# Mutating a minibinder against a DUF2218 domain protein

The binder covers a mostly helical surface of a DUF2218 domain-containing protein from Gammaproteobacteria, where nonpolar side chains and histidines lie among lysines and arginines. The 85-residue starting design meets this surface chiefly through its second and third helices.

Target sequence: MKYAITYIETEKASKYLSVLCRHFSRKVAATWNEAHGEINFPVGRCMMIVNDNELLIECRSKDEEQLEKQQTIIDSHLHLFSRREPIEAVWQYSTQPARVVTN

Starting binder: MSEKKREMYRLYYKLMRERREELLQRLPEKLRPKARKLMEEVVLYFVENYDDPEDAREQFKYFPELAVDIVAAEEEEEEEEEENQ

A model of the two together, with the target as the first chain:
């Protein structure tokens, strides 16, 4: 498995999680609450965790090609949703999940 | 704007237009101009960031609805702020 992880600091962390999960749930399987979300794309799983003003997003895919496709989906949605708030997701790549996601 | 970007703009605008009026009907009439403007911003975003037509068709199908969802979420947030004042 290949992982891409980003942490975003924003006062709207819970709002981003809920709007994104609700939006995607019309097309793919998604479950969420105020603090935790899971979106199951054909190209991989996206997990979201809110802790105060931090939104953690973890993308998991079988390989780098599918991971890039999932990241592009997430990045483009974040870019448009946060268009009034200048944020840039900085992605870190790993073969291990984020520890917060597993706990 | 280059000729390739103009061709991609025509593609994305066509894809947006196929869904636009249906999606705008999901919003109160007062919010439709804001959503229509954001849908144009979505098209321009794709022109700058996607140049593979096959990949773009798959990715773009999520975005017309996103513009509606963003506008609805922003209106809900503004209403909550007014109630809490």
């Amino acid at each position: 498995m290949k992982y891409a992880i980003t942490y975003i600091e924003t006062e709207k962390a819970s709002k981003y999680l809920s709007v994104l999960c609700r939006h995607f749930s019309r097309k793919v399987a998604a479950t969420w609450n105020e603090a935790h979300g899971e979106i199951n794309f054909p190209v991989g799983r996206c997990m979201m965790i809110v802790n105060d003003n931090e939104l953690l997003i973890e993308c998991r895919s079988k390989d780098e090609e599918q991971l890039e496709k999932q990241q592009t989906i997430i990045d483009s949605h974040l870019h448009l949703f946060s268009r009034r708030e200048p944020i840039e997701a900085v992605w870190q790549y790993s073969t291990q999940p984020a520890r917060v996601v597993t706990n | 704007m280059s000729e390739k970007k103009r061709e991609m703009y025509r593609l994305y605008y066509k894809l947006m237009r196929e869904r636009r009026e249906e999606l705008l009907q999901r919003l109160p009439e007062k919010l439709r101009p804001k959503a229509r403007k954001l849908m144009e911003e979505v098209v321009l975003y794709f022109v700058e960031n996607y140049d593979d037509p096959e990949d773009a068709r798959e990715q773009f199908k999520y975005f017309p609805e996103l513009a509606v969802d963003i506008v609805a979420a922003e209106e809900e947030e503004e209403e909550e702020e007014e109630e809490n004042q």

All structures and binding changes here are computed, not measured in the laboratory. Each variant is built on, and compared with, the best design so far, called the current lead.

## Aspartate 69 to leucine

Binder Asp69, in helix 3, hydrogen-bonds to target His23 and forms a salt bridge with Arg26. With leucine, the interface is predicted to be less stable, and the mutation is dropped. No reliable pose emerges, plausibly because leucine can make neither polar interaction.

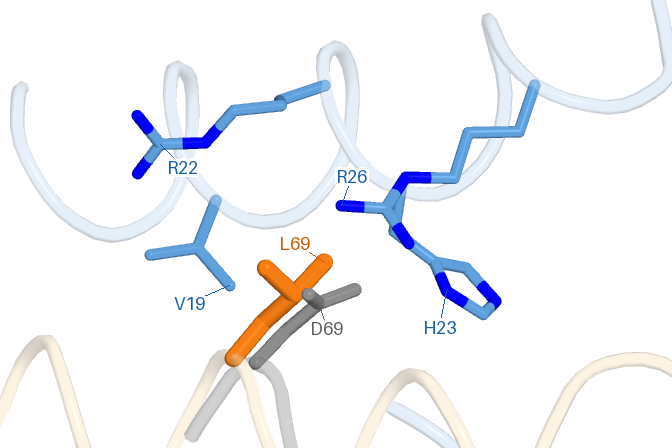
Aspartate 69 to leucine near target His23 and Arg26, with the old side chain gray, the new one orange and target residues blue. In every panel, a dashed line is a polar contact in that particular model; the text goes by what most predictions agree on, which may be fewer bonds.

## Glutamate 74 to aspartate, glutamate 76 to proline

In helix 3, Glu74 pairs with target Arg83 and Arg84, while Glu76 has no steady partner. Predicted affinity is lost, and the lead stands. The binder's placement becomes uncertain; aspartate may fall short, or proline may disrupt the helix.

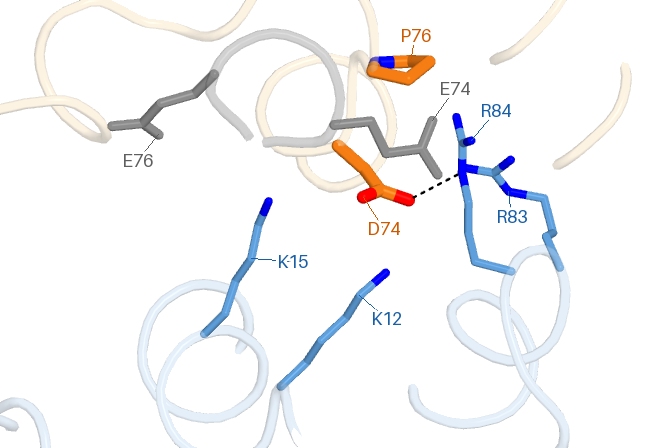
Glutamate 74 to aspartate and glutamate 76 to proline, with target Lys12, Lys15, Arg83 and Arg84.

## Aspartate 69 to phenylalanine, glutamate 76 to glutamine

These mutations replace the partner of target His23 and Arg26 and neutralize the unpaired Glu76. The current lead is expected to remain the better binder. The variant has no dependable pose, which, as with leucine, suggests a need for the carboxylate at 69.

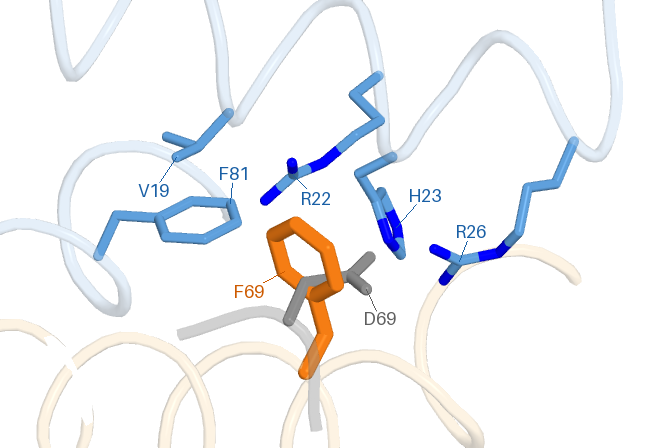
Aspartate 69 to phenylalanine, with target His23, Arg26 and Phe81.

## Valine 42 to alanine, glutamate 77 to aspartate

Val42, in helix 2, rests on target Leu80; Glu77, in helix 3, grazes target Lys12. Predicted binding is flat, and neither mutation is kept. Alanine still reaches Leu80, and aspartate pairs with target Lys15 without evident net benefit.

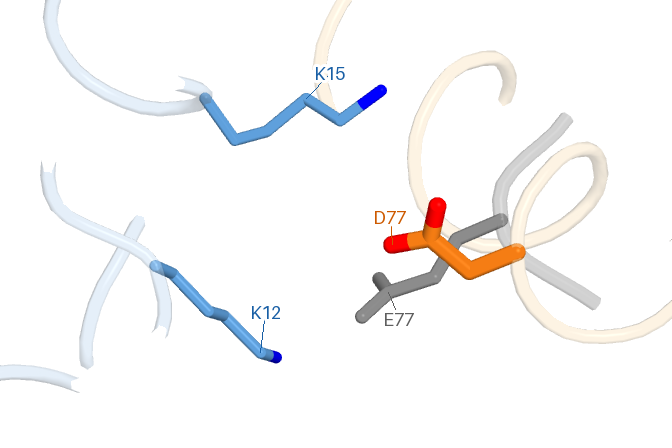
Glutamate 77 to aspartate, with target Lys12 and Lys15.

## Isoleucine 70 to valine, alanine 73 to methionine

Along helix 3, Ile70 lies against target Leu80 and Phe81, and Ala73 skims Lys15 and Val19. The modelled interface is about as stable as before, so the lead is unchanged. Valine keeps both contacts, methionine meets target Lys15, Tyr16, Val19 and Phe81, and binder Glu77 pairs with target Lys12. These additions leave the flat result unexplained.

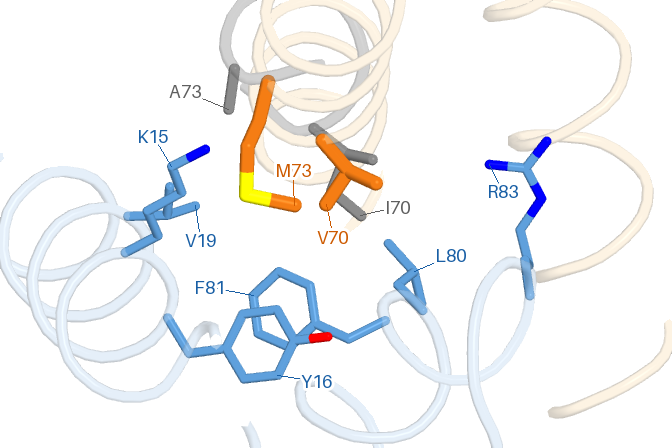
Isoleucine 70 to valine and alanine 73 to methionine, with target Lys15, Val19, Leu80 and Phe81.

## Lysine 37 to glutamate

Lys37, in helix 2, makes no lasting contact with the target. Predicted affinity is gained, and the variant becomes the current lead. Glutamate has no steady partner either, so contacts offer no explanation; negative charge may suit this basic surface at a distance.

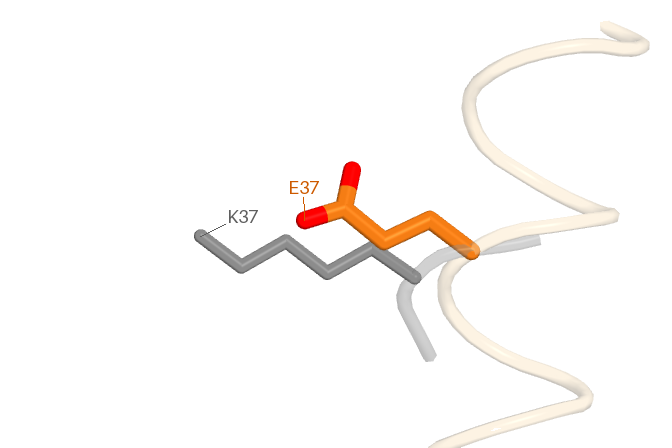
Lysine 37 to glutamate, with no target residue near enough to draw.

## Tyrosine 62 to tryptophan, isoleucine 70 to phenylalanine

In helix 3, Tyr62 touches target Phe24 and makes a backbone hydrogen bond with His23; Ile70 covers target Leu80 and Phe81. The current lead is predicted to bind better and is retained. The variant's pose is unresolved, perhaps because one or both larger side chains crowd the interface.

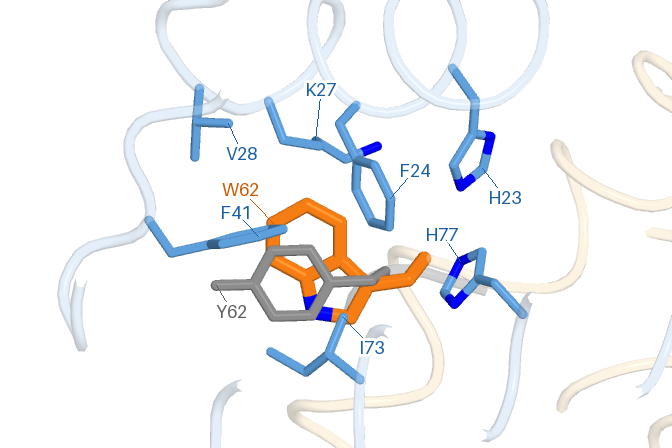
Tyrosine 62 to tryptophan, with target His23, Phe24 and Phe41.

## Glutamine 59 to tyrosine, isoleucine 70 to valine

Gln59, in helix 3, only brushes target Lys69 and Ile73, while Ile70 sits on Leu80 and Phe81. Computed binding is up, and both mutations enter the lead. Tyrosine settles against target Val43 and Ile73, valine preserves its contacts, and binder Val42 gains contact with Leu80. The ring plausibly buries more nonpolar surface, though its effect is not isolated.

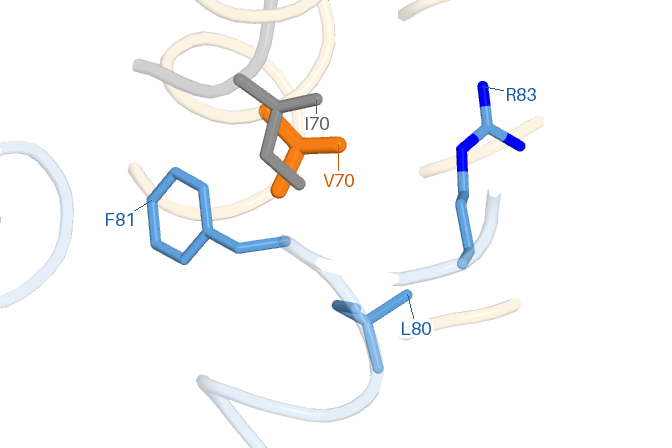
Isoleucine 70 to valine, with target Leu80 and Phe81.

## Glutamate 65 to histidine

Glu65, in helix 3, lightly touches target His23, Arg26 and Lys27. The predicted interface is about equally stable with histidine, which is not adopted. The ring leans on Arg26, apparently adding little.

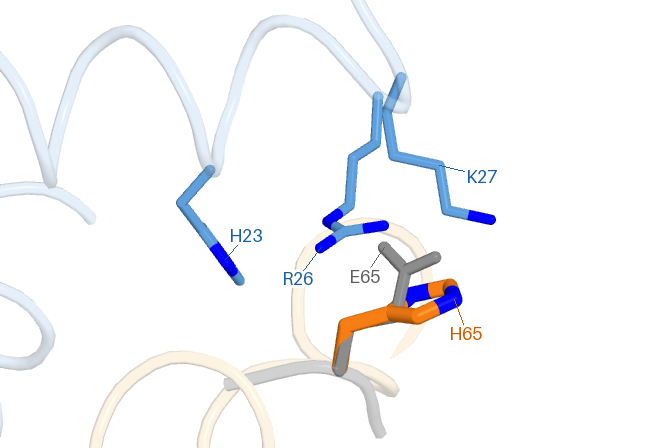
Glutamate 65 to histidine, with target His23, Arg26 and Lys27.

## Leucine 38 to isoleucine, phenylalanine 46 to glutamine

In helix 2, Leu38 contacts target Arg83, and Phe46 contacts Ser76 and His77. Affinity is predicted to fall, and both mutations are discarded. Isoleucine holds Arg83, but glutamine scarcely reaches its partners, and binder Lys34 approaches the like-charged Arg83. Lost packing or repulsion may outweigh new contacts with target Leu80 and Phe41.

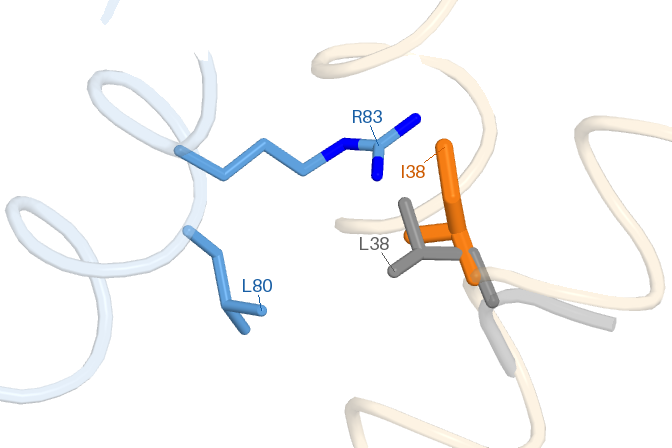
Leucine 38 to isoleucine, with target Leu80 and Arg83.

## Glutamate 76 to arginine, glutamate 77 to tyrosine

In the current lead, Glu76 forms salt bridges with target Lys15 and Arg22, and Glu77 with Lys12. The lead is expected to be by far the better binder, and stays. No trustworthy pose is found, probably because two acids vanish and a positive charge faces a basic patch.

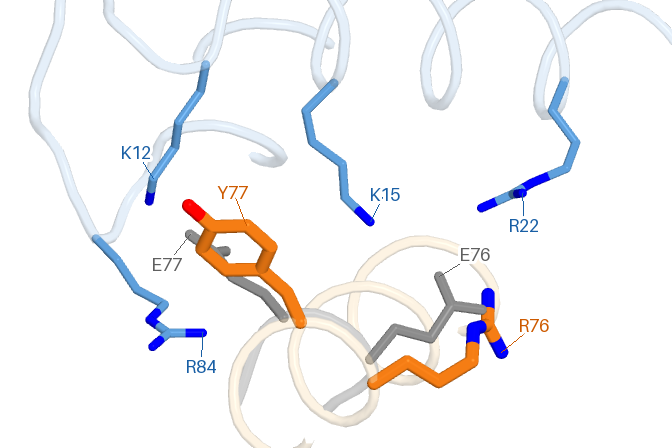
Glutamate 76 to arginine and glutamate 77 to tyrosine, laid onto the earlier design's pose, with target Lys12, Lys15 and Arg22.

## Glutamate 65 to glycine, leucine 66 to valine

Glu65 is marginal at the interface, whereas Leu66 nestles among target His23, His77, Leu80 and Phe81. Predicted binding is up, and the variant takes the lead. Glycine just grazes His23, valine retains all four partners, and binder Tyr62 reaches target Phe41. Smaller residues may let helix 3 seat more closely, but neither earns credit alone.

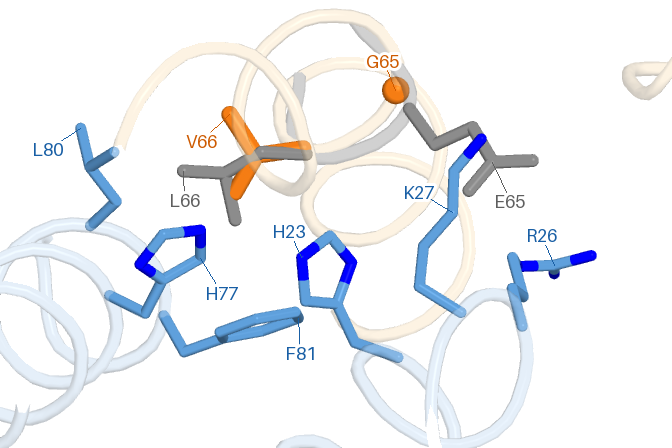
Glutamate 65 to glycine and leucine 66 to valine, with target His23, His77, Leu80 and Phe81.

## Tyrosine 45 to phenylalanine, glutamate 80 to alanine

Tyr45, in helix 2, lies on target Ser76 and His79; Glu80, in helix 3, brushes target Lys15. The interface is predicted to be far less stable, and the variant is set aside. Its pose is uncertain. The lost hydroxyl or charge could matter, but the contacts do not explain so large a drop.

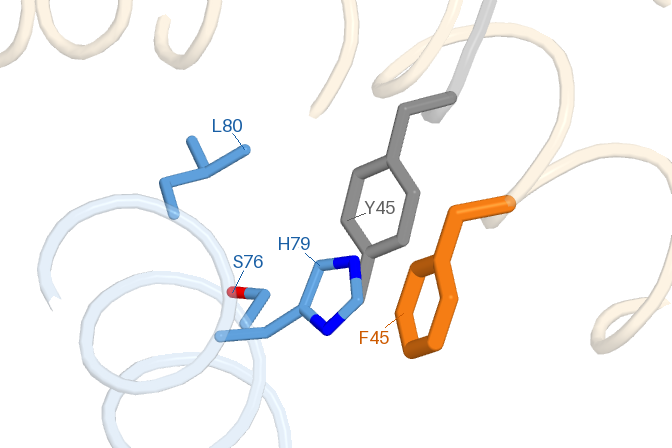
Tyrosine 45 to phenylalanine, with target Ser76, His79 and Leu80.

## Leucine 38 to valine

Leu38 rests against target Arg83. Predicted affinity is neither gained nor lost, so leucine stays. Valine only skims Leu80 and Arg83. Elsewhere, gains such as a salt bridge to target Lys69 may offset lost packing on His79 and Thr72.

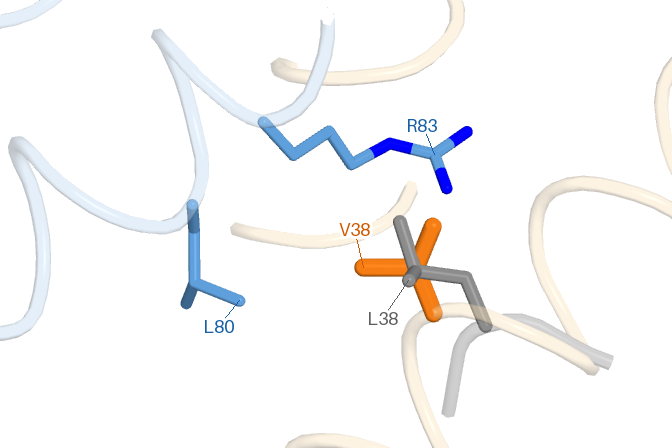
Leucine 38 to valine, with target Leu80 and Arg83.

## Phenylalanine 46 to valine

Phe46 now leans on target Ser76. The current lead is computed to be the better binder and keeps its ring. Valine makes no steady contact; like glutamine earlier, it may fill this space less well.

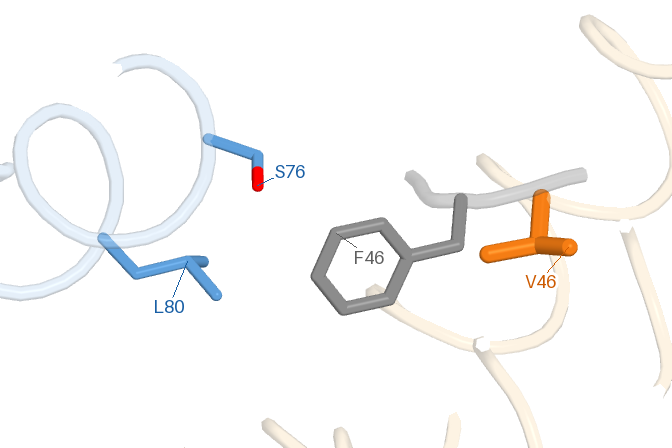
Phenylalanine 46 to valine, with target Ser76 and Leu80.

## Phenylalanine 63 to leucine

Phe63, in helix 3, sits against target His77. Modelled binding is flat, and the mutation is not kept. Leucine hardly reaches His77, but binder Glu41 pairs with target Arg83 and binder Glu78 meets Arg84, possibly compensating.

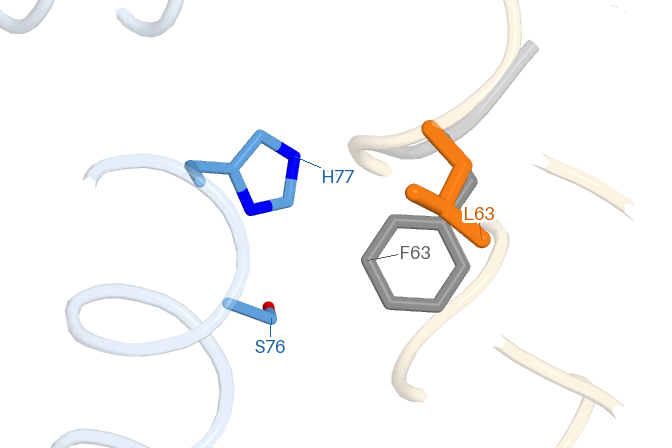
Phenylalanine 63 to leucine, with target Ser76 and His77.

## Alanine 73 to methionine

Ala73 now contacts target Val19 and Phe81. With methionine, the interface is predicted to be more stable, giving a new lead. The longer chain also reaches target Lys15, although binder Glu76 loses its bridge to target Arg22. Added packing plausibly helps, but the earlier flat result alongside Val70 suggests this depends on the surrounding sequence.

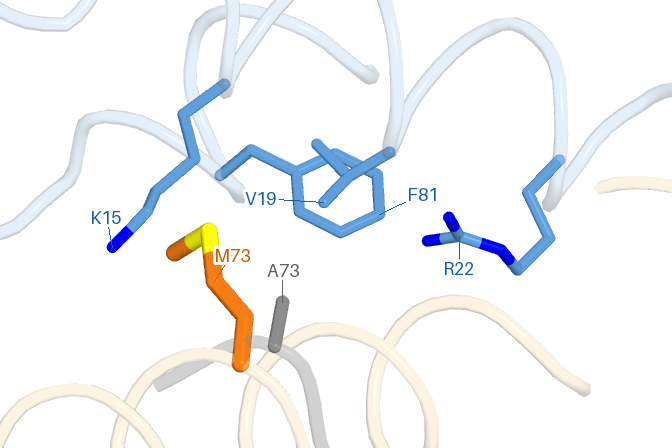
Alanine 73 to methionine, with target Lys15, Val19 and Phe81.

## Leucine 38 to phenylalanine, aspartate 55 to tyrosine

Leu38 contacts target Arg83, and Asp55, in helix 3, pairs with target Lys69. Predicted affinity is essentially unchanged, and the lead stands. Phenylalanine keeps Arg83 and tyrosine finds target Thr72. This packing may balance the loss of the salt bridge and of binder Tyr62's contacts with target His23, Phe24 and Phe41.

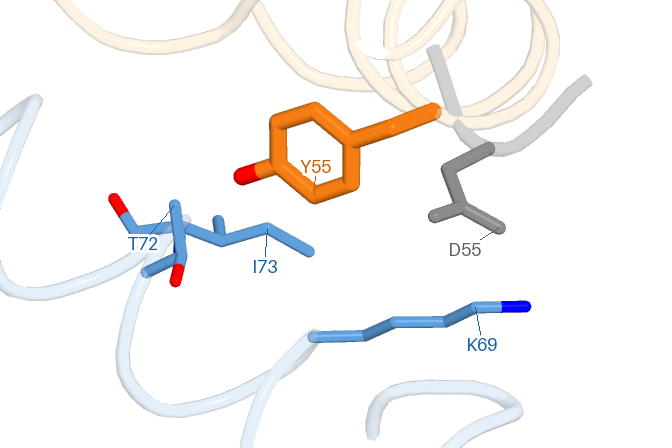
Aspartate 55 to tyrosine, with target Lys69 and Thr72.

## Leucine 38 to valine, glutamate 78 to aspartate

Leu38 lies on target Arg83, and Glu78, in helix 3, pairs with Arg84. The variant is predicted to outperform the current lead and replaces it. Valine loosens on Arg83 while aspartate keeps the bridge. Binder Asn49 gains target Thr72 and binder Phe63 gains Ser76 and His77, while binder Phe46 leaves Ser76. The two chains' Arg26 residues also separate, perhaps easing repulsion. Valine alone was neutral in an earlier lead, so aspartate or the combination may be responsible.

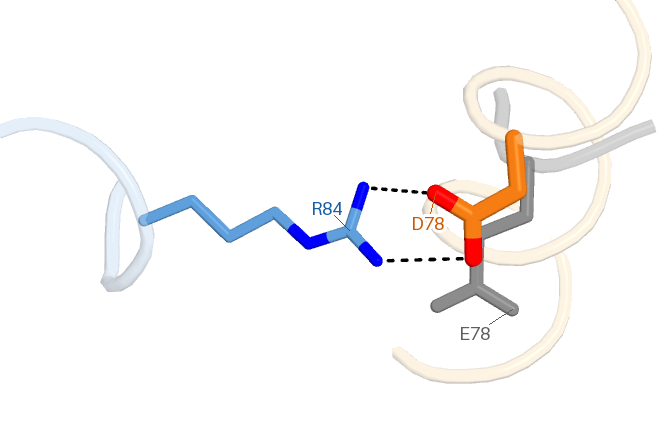
Glutamate 78 to aspartate, with target Arg84.

## What the target asks of a binder

This last lead is the best design overall, with a confidently modelled interface and far better predicted binding than the start. It carries Glu37, Val38, Tyr59, Gly65, Val66, Val70, Met73 and Asp78.

Final binder: MSEKKREMYRLYYKLMRERREELLQRLPEKLRPKAREVMEEVVLYFVENYDDPEDAREYFKYFPGVAVDVVAMEEEEDEEEEENQ

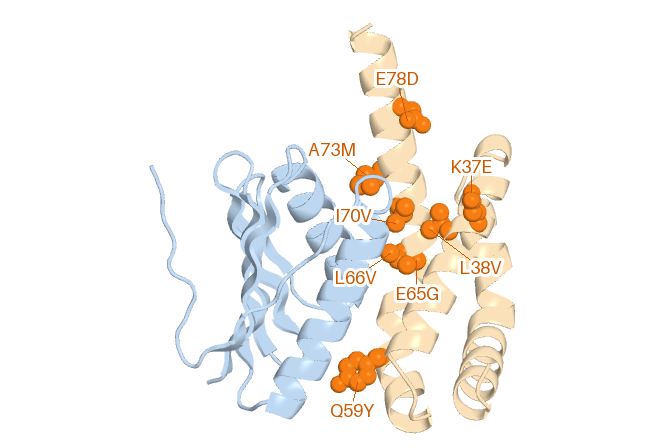
The final complex, with the target pale blue, the binder pale orange and side chains differing from the start as orange spheres.

The predictions favor a nonpolar center: compact binder Val66 and Val70 over target Leu80 and Phe81, with Met73 extending toward Val19. They also favor binder tyrosines at 59, against target Ile73; at 62, against Phe24 and Phe41; and at 45, against Ser76 and His79. Phenylalanine is preferred at binder position 46, while 38, 63 and 65 appear more tolerant.

Around this center, the predictions favor acids: binder Asp69 for target His23 and Arg26, Glu74 and Asp78 for the arginines at 83 and 84, and Glu77 and Glu80 for Lys15. They argue against nonpolar residues at binder position 69. With less certainty, since the mutations came in pairs, they discourage larger rings at 62 and 70, proline or arginine at 76, and removing both the hydroxyl at 45 and the charge at 80.